The target is a single-stranded DNA endonuclease from Alphaproteobacteria, or possibly one domain of it. Its binding site is a largely hydrophobic helical face, bordered by strand and loop residues.

Target sequence: MILLPPSLRALLLINGAAETETDYVPVVKFFNPLGAGRWLVTEMDKDGDTLFGLADLGEPELGSFSLAEIEAVRLPLGLTIERDLHFATGFPLSVWAETARHTGSIAAAETLLKVIARRDGGGS

Starting nanobody (VHH): QLQLVESGGGLVQAGGSLRLSCTASGSIDNAGWFRQGPGKEREFVAVINWSGTITYYVDSVKGRFTISRDNAKNTLYLQMNSLKSEDTAVYYCAATSPTTPRFAYWGKGTRVTVSS

Structure prediction before any mutation:
Amino acid sequence: MILLPPSLRALLLINGAAETETDYVPVVKFFNPLGAGRWLVTEMDKDGDTLFGLADLGEPELGSFSLAEIEAVRLPLGLTIERDLHFATGFPLSVWAETARHTGSIAAAETLLKVIARRDGGGS
Amino acid sequence: QLQLVESGGGLVQAGGSLRLSCTASGSIDNAGWFRQGPGKEREFVAVINWSGTITYYVDSVKGRFTISRDNAKNTLYLQMNSLKSEDTAVYYCAATSPTTPRFAYWGKGTRVTVSS
Repeated sequence: MILLPPSLRALLLINGAAETETDYVPVVKFFNPLGAGRWLVTEMDKDGDTLFGLADLGEPELGSFSLAEIEAVRLPLGLTIERDLHFATGFPLSVWAETARHTGSIAAAETLLKVIARRDGGGS
Repeated sequence: QLQLVESGGGLVQAGGSLRLSCTASGSIDNAGWFRQGPGKEREFVAVINWSGTITYYVDSVKGRFTISRDNAKNTLYLQMNSLKSEDTAVYYCAATSPTTPRFAYWGKGTRVTVSS
């Protein structure tokens, strides 16, 4: 699995180069398939490695983290950190960060925000 | 549905130039060019933000290719100079929209062949 395909990388680079601070919607989610570890990413620095977003390795925290370090993770059974192919959201990073702080994790935040999105989008 | 249509592909000798165009049926936000060479995966070529103030290029085309846009015409351009045989590919235009912040909209592609 390519963790960060070219189209997503290009969007992260554009966001990271913007001169004005913007509360971006997360572009990509990475996750540990065997445990803790979730990353929501909005920006990439021009160095092509430093990402910015919300990381949850046991406690959700906004900040910078390395793409190369995430790519280097090796898990049992030859598993690695994965990109969530089904991840889509309309909520900006600030809403994710606040929700994750209140619920205690990105995983719990995702569950809650999906429920909210269904009600706000008119439900089905 | 936002539609993207590329044009300007063709056969050109190494060292030559081509200009690709991509016309959108509506407003586009971030836009870019991607390409897929024979037997290769699709790769990033260039991207431009909506105002045209931020651009990025894959290293292999820096200094030779220039991405630009004309928002009044909903049109994206790729000026390709000093073409090399390794630039041979199908070139795809891609875009985001204000309501869809991912490259979810893709053209069908235009073929560029660079002969030695």

Nothing here is measured: all structures and binding effects are computational predictions. Residues are numbered sequentially along each chain, not by an antibody scheme.

At the start, binder F34, F44 and F103 gather around target P6, S7, A10 and L11. Binder N30, V47, N49 and T96 cover the middle of the helical face around target L11 and I14, while binder I54 and Y56 reach target L13, A17 and A18. Binder R102 hydrogen-bonds to the backbone of target V27 and F87. Every swap is in the binder, and each mutant is built on and compared with the working design, the best one so far.

V47F, at the start of CDR2, is computed to be strongly unfavorable. The valine rests against target A10 and I14, whereas the mutant cannot be placed reliably on the target. A phenyl ring is probably too large for a position so close to the helix.

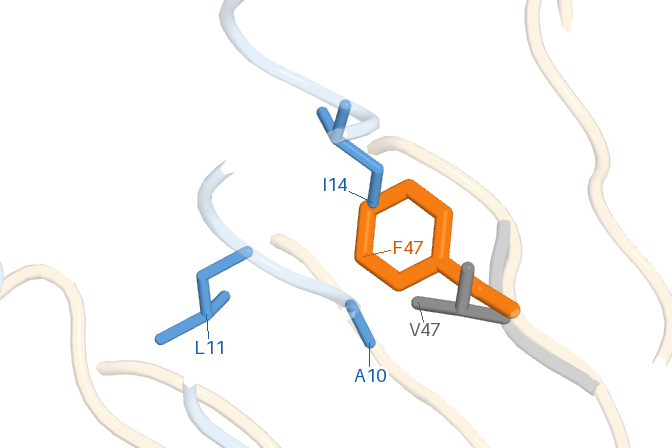
V47F laid onto the earlier pose near target A10, L11 and I14, with the old side chain gray, the new one orange and target residues blue. In every panel, a dashed line is a polar contact in that particular model; the text follows the consensus of the predictions, so the two can differ.

T55S, in CDR2, is computed to be favorable and enters the working design. Neither threonine nor serine keeps a contact with the target. Elsewhere, binder F44 gains target S7 and binder Y56 loses target A17. Removing a methyl group may let the neighboring residues settle differently, but direct contacts do not explain the gain.

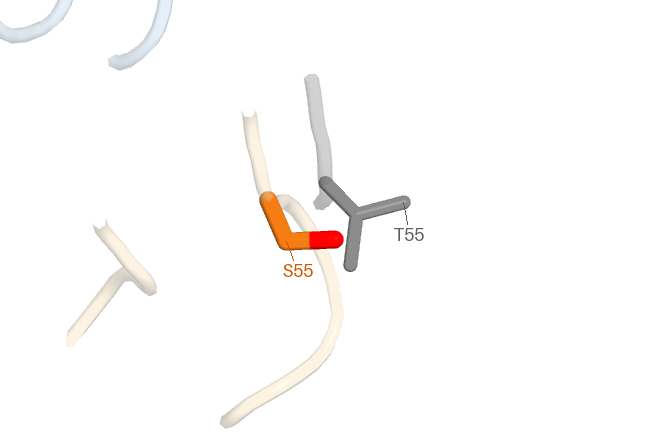
T55S, with no target residue close enough to draw.

The CDR1 swap D29N is computed to be neutral, so D29 stays. Neither side chain engages the target steadily, which suggests that the negative charge here matters little to the interface.

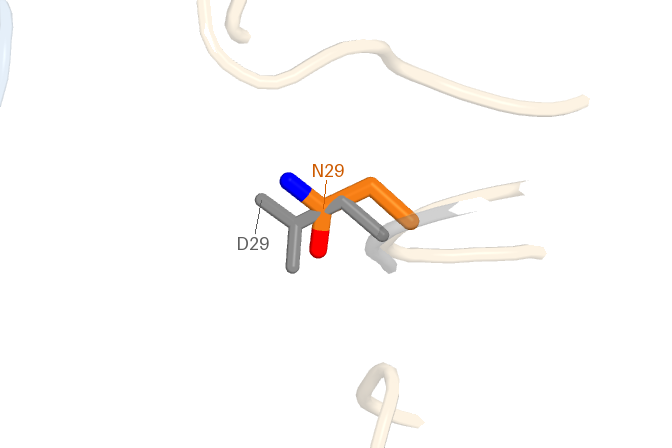
D29N, with no target residue within drawing range.

In CDR3, P98G is computed to be unfavorable. The proline only grazes target V25, and glycine has no lasting contact. Binder N30 also loses target I14, and binder F44 loses target S7. Glycine allows far more backbone motion than proline, so a looser loop could account for these wider losses.

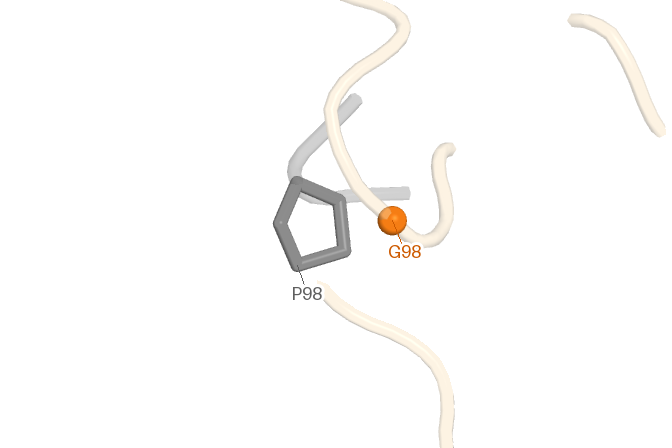
P98G, with the old binder laid onto the new pose and no target residue near enough to show.

Shortening a CDR1 side chain with N30S is computed to be unfavorable. Asparagine lies against target L11 and I14, which serine hardly reaches, and the hydrogen bond from binder R102 to the target V27 backbone disappears. Serine seems too short to fill this space.

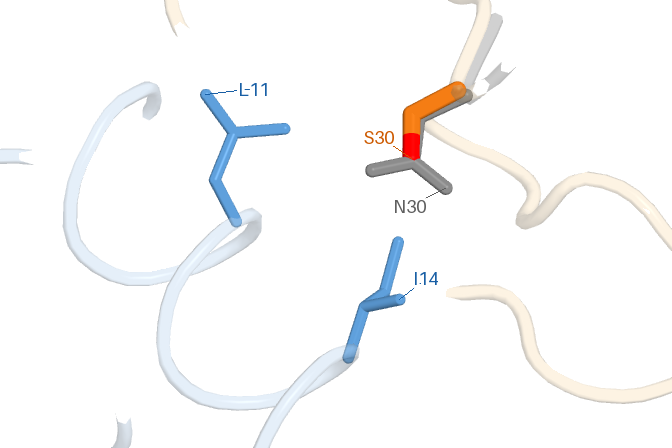
N30S beside target L11 and I14.

N49F/P101N, pairing swaps in CDR2 and CDR3, is computed to be strongly unfavorable. In the working design, N49 meets target I14 and P101 sits on target V25 and V27. The mutant has no dependable binding geometry. Added bulk at the helix or a polar amide facing the valines could be responsible, and this pair cannot separate them.

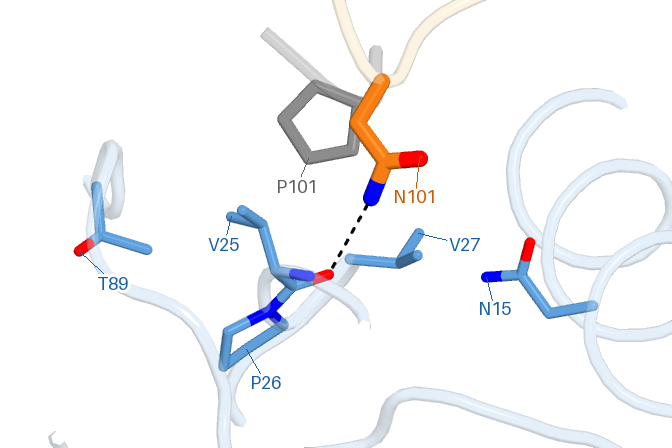
P101N with target N15, V25, P26, V27 and T89.

For N30W/P101I, the computed effect is also highly unfavorable. The original residues touch target L11 and I14, and target V25 and V27, respectively, but no trustworthy complex emerges for the mutant. Both replacements are hydrophobic, like the surfaces they would face, so size or loop shape may be the difficulty.

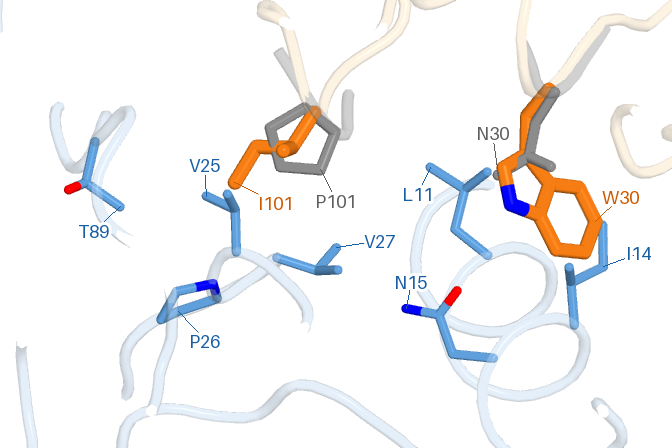
N30W/P101I laid onto the earlier pose, with target residues including L11, I14, V25 and V27.

N49Y alone is computed to be strongly unfavorable. The small amide fits against target I14, while the tyrosine mutant has an uncertain placement. An aromatic ring may not fit here, which would also make N49F a plausible contributor to the earlier double mutant's result.

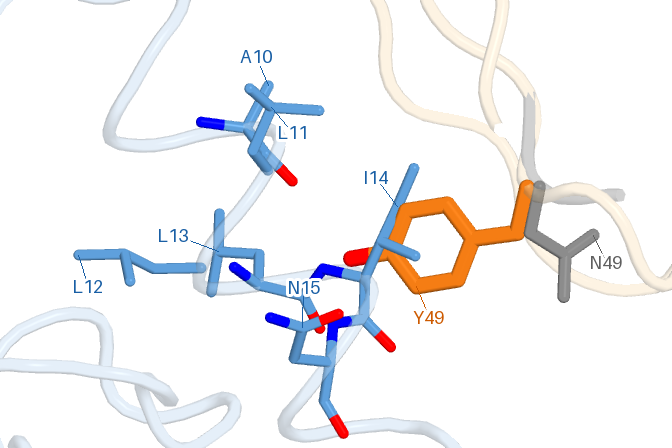
N49Y laid onto the earlier pose beside target A10 through N15.

N30I is computed to be unfavorable by a wide margin. Isoleucine contacts target L11 and I14 just as asparagine does, but binder T96 loses target L11. Although an aliphatic side chain looks well matched to this surface, its branching near the backbone may disturb the shared packing around that leucine.

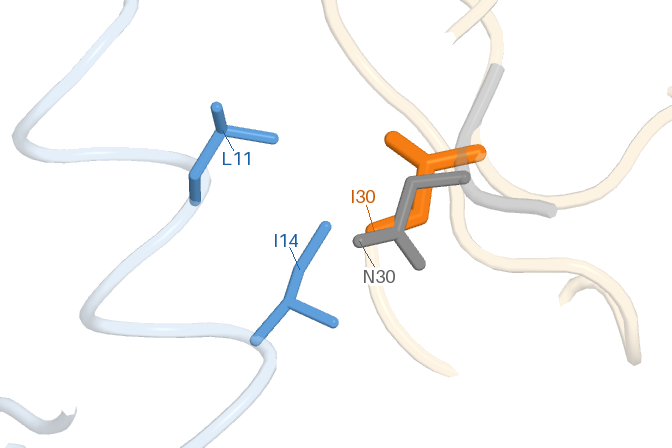
N30I next to target L11 and I14.

The combination N30W/T96V is computed to be very unfavorable. Binder N30 and the CDR3 residue T96 both lean on target L11, with N30 also reaching target I14. The mutant yields no reliable arrangement to inspect. Valine matches threonine in size but lacks its hydroxyl, and tryptophan adds considerable bulk; either could matter.

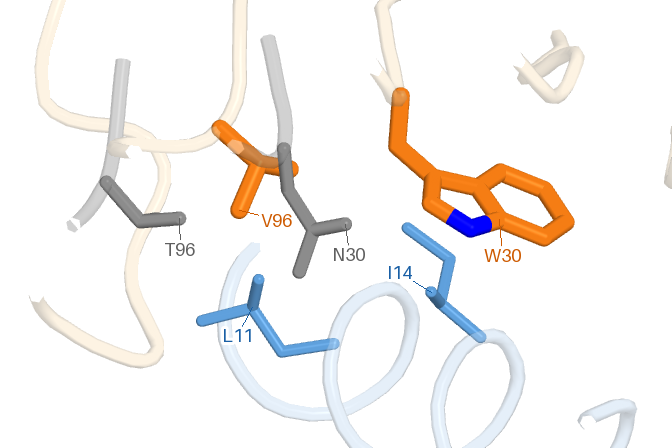
N30W/T96V with target L11 and I14.

R102V, in CDR3, is computed to be unfavorable, and the arginine stays. Its hydrogen bond to the target V27 backbone gives way to hydrophobic contact with target L8 and V27, while binder F44 loses target S7. In this background, the new packing apparently does not repay what is lost.

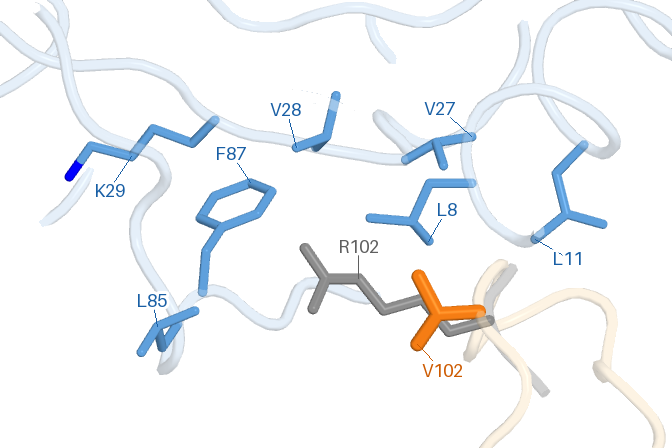
R102V among target residues including L8, L11, V27 and F87.

With N49W, the computed result is strongly unfavorable. Asparagine contacts target I14, but the tryptophan mutant finds no convincing position on the target. Every mutant with an aromatic residue at binder position 49 behaves this way, pointing to a limit on size.

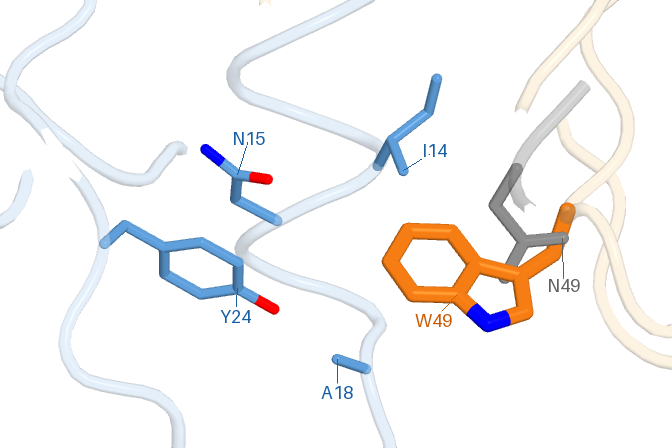
N49W near target I14, N15, A18 and Y24.

N30H is computed to be highly unfavorable. Histidine retains the contacts with target L11 and I14, so the contacts alone do not explain the drop. Taken with the serine and isoleucine mutants, it suggests that asparagine's particular shape and hydrogen-bonding pattern are hard to replace.

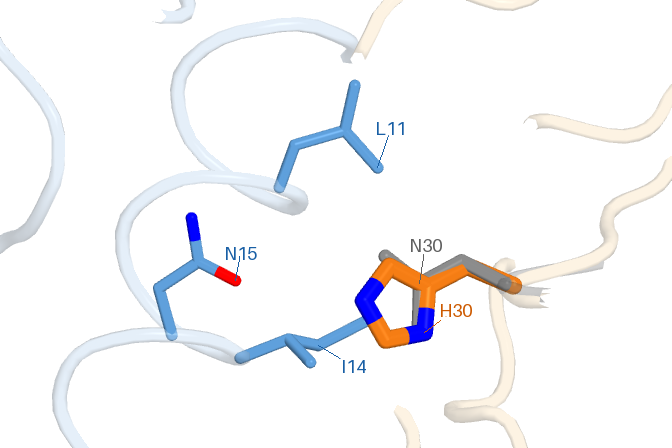
N30H alongside target L11, I14 and N15.

At the end of CDR2, Y56L is computed to be strongly unfavorable. Leucine touches target L13 and I14, as tyrosine does in the working design. Binder I54 gains target A18, while binder F44 loses target S7. The broad ring may cover the helix better, and its removal may shift how the nanobody sits.

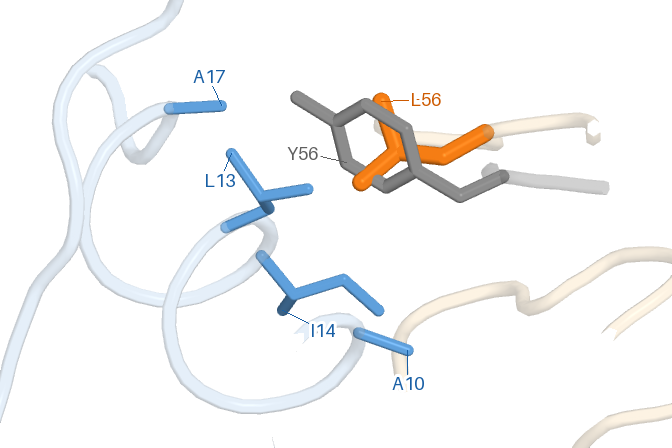
Y56L with target A10, L13, I14 and A17.

A31M, at the end of CDR1, is computed to be favorable and joins T55S in the working design. Neither alanine nor methionine makes a persistent target contact, and binder R102 loses its hydrogen bond to the target V27 backbone. The contacts leave the gain unexplained, though better packing within the nanobody is one possibility.

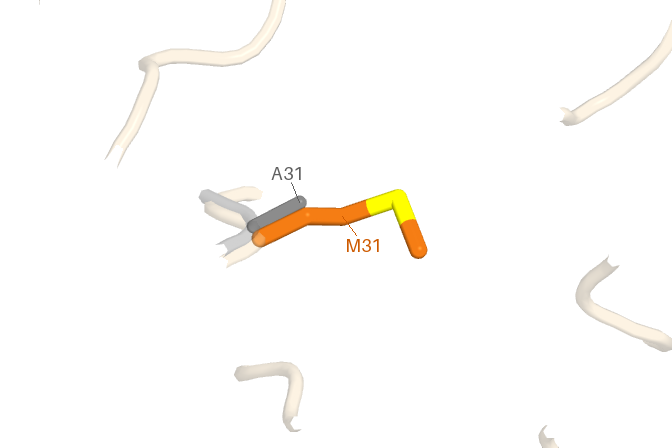
A31M, with no target residue near enough to appear.

T96I is computed to be very unfavorable. Isoleucine still meets target L11, and binder R102 regains its bond to the target V27 backbone. However, binder N30 loses target L11 and binder F103 loses target S7. The larger side chain probably keeps its own contact at its neighbors' expense.

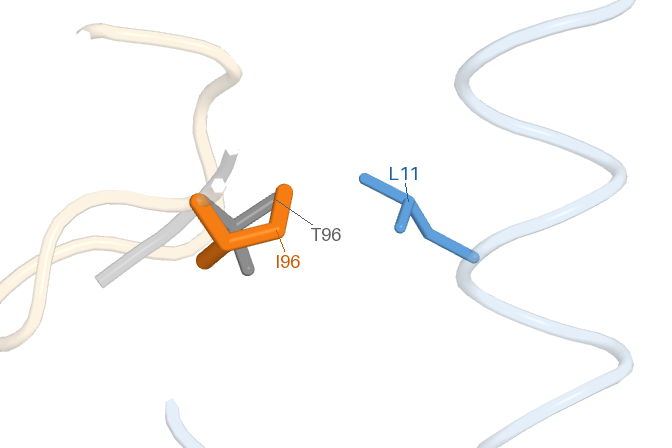
T96I beside target L11.

Changing CDR1 and CDR2 together with N30Y/I54E is computed to be strongly unfavorable. Beforehand, N30 contacts target L11 and I14, and I54 contacts target I14 and A17; afterward, the complex cannot be modelled with confidence. Tyrosine may crowd the helix, and glutamate would bring a charge to a nonpolar patch, but neither swap is tested alone.

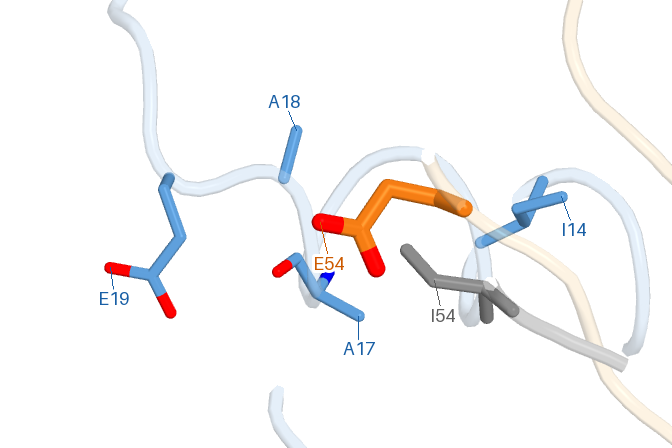
I54E with target I14, A17, A18 and E19.

The CDR3 pair P98V/R102V is computed to be favorable, and both swaps are carried forward. P98 has no stable target contact at this stage, whereas V98 brushes target V25. R102, now hydrogen-bonded to the target F87 backbone and resting on target A88, becomes a valine against target L8 and V27. Extra hydrophobic coverage may help. Since R102V alone is unfavorable in the earlier background, the difference could come from P98V, from the presence of M31, or from the combination.

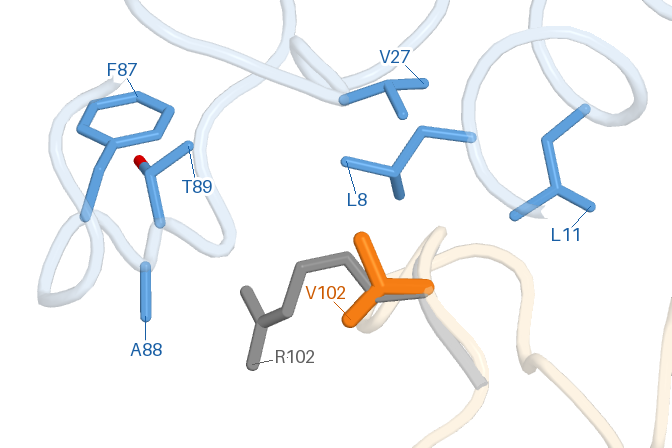
R102V with target L8, L11, V27, F87, A88 and T89.

I28T, in CDR1, is computed to make little difference and is not kept. Neither residue holds a contact with the target, consistent with a position that tolerates a smaller, more polar side chain.

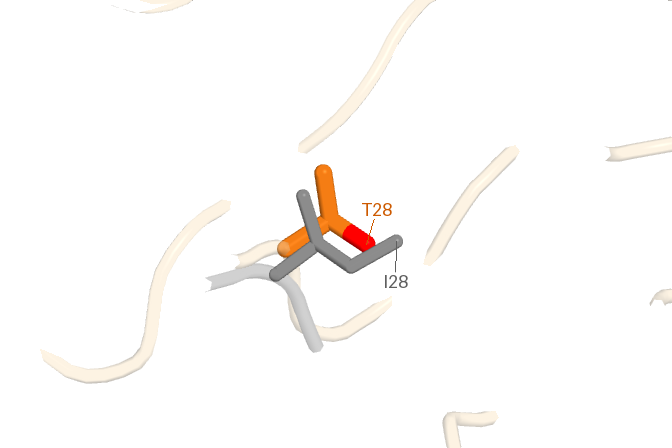
I28T, with no target residue close enough to include.

The best design overall is T55S/A31M/P98V/R102V. It is computed to be much more favorable than the starting nanobody, and its interface is predicted with confidence.

Final sequence: QLQLVESGGGLVQAGGSLRLSCTASGSIDNMGWFRQGPGKEREFVAVINWSGTISYYVDSVKGRFTISRDNAKNTLYLQMNSLKSEDTAVYYCAATSVTTPVFAYWGKGTRVTVSS

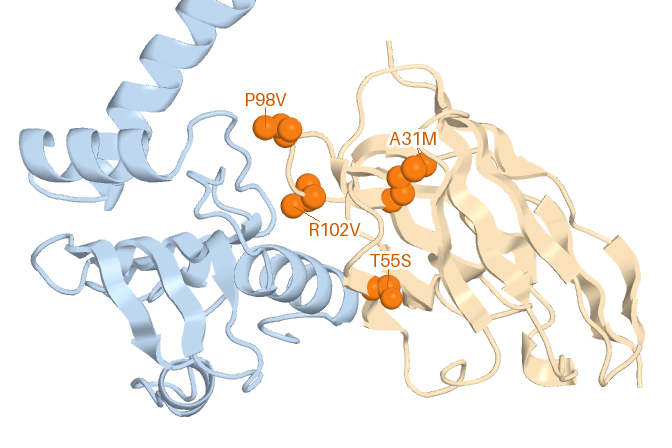
The whole final complex, with the target pale blue, the binder pale orange and the side chains that differ from the start as orange spheres.

The predictions favor a binder that fits closely around target L11 and I14 with compact side chains. Binder N30 spans both, T96 meets L11, and V47 and N49 meet I14. On either side, larger hydrophobic residues carry the interface: binder F34, F44 and F103 surround target S7, while binder I54 and Y56 cover target L13, I14 and A17, with tyrosine preferred over leucine at position 56. Next to the helix, binder P101 and V102 supply small nonpolar surfaces for target L8, V25 and V27, although V102 is favored only in the design that also has V98 and M31.

The predictions argue against enlarging binder positions 30, 47, 49 and 96, however inviting the hydrophobic helix looks, and against serine at 30 or glycine at 98. Replacing P101 or putting a charge at 54 is also suspect, though only on the evidence of double mutants. The computed gains come from leaving the central contacts intact while adjusting the CDR3 edge of the interface and positions such as 31 and 55, which sit beside the residues that touch the target.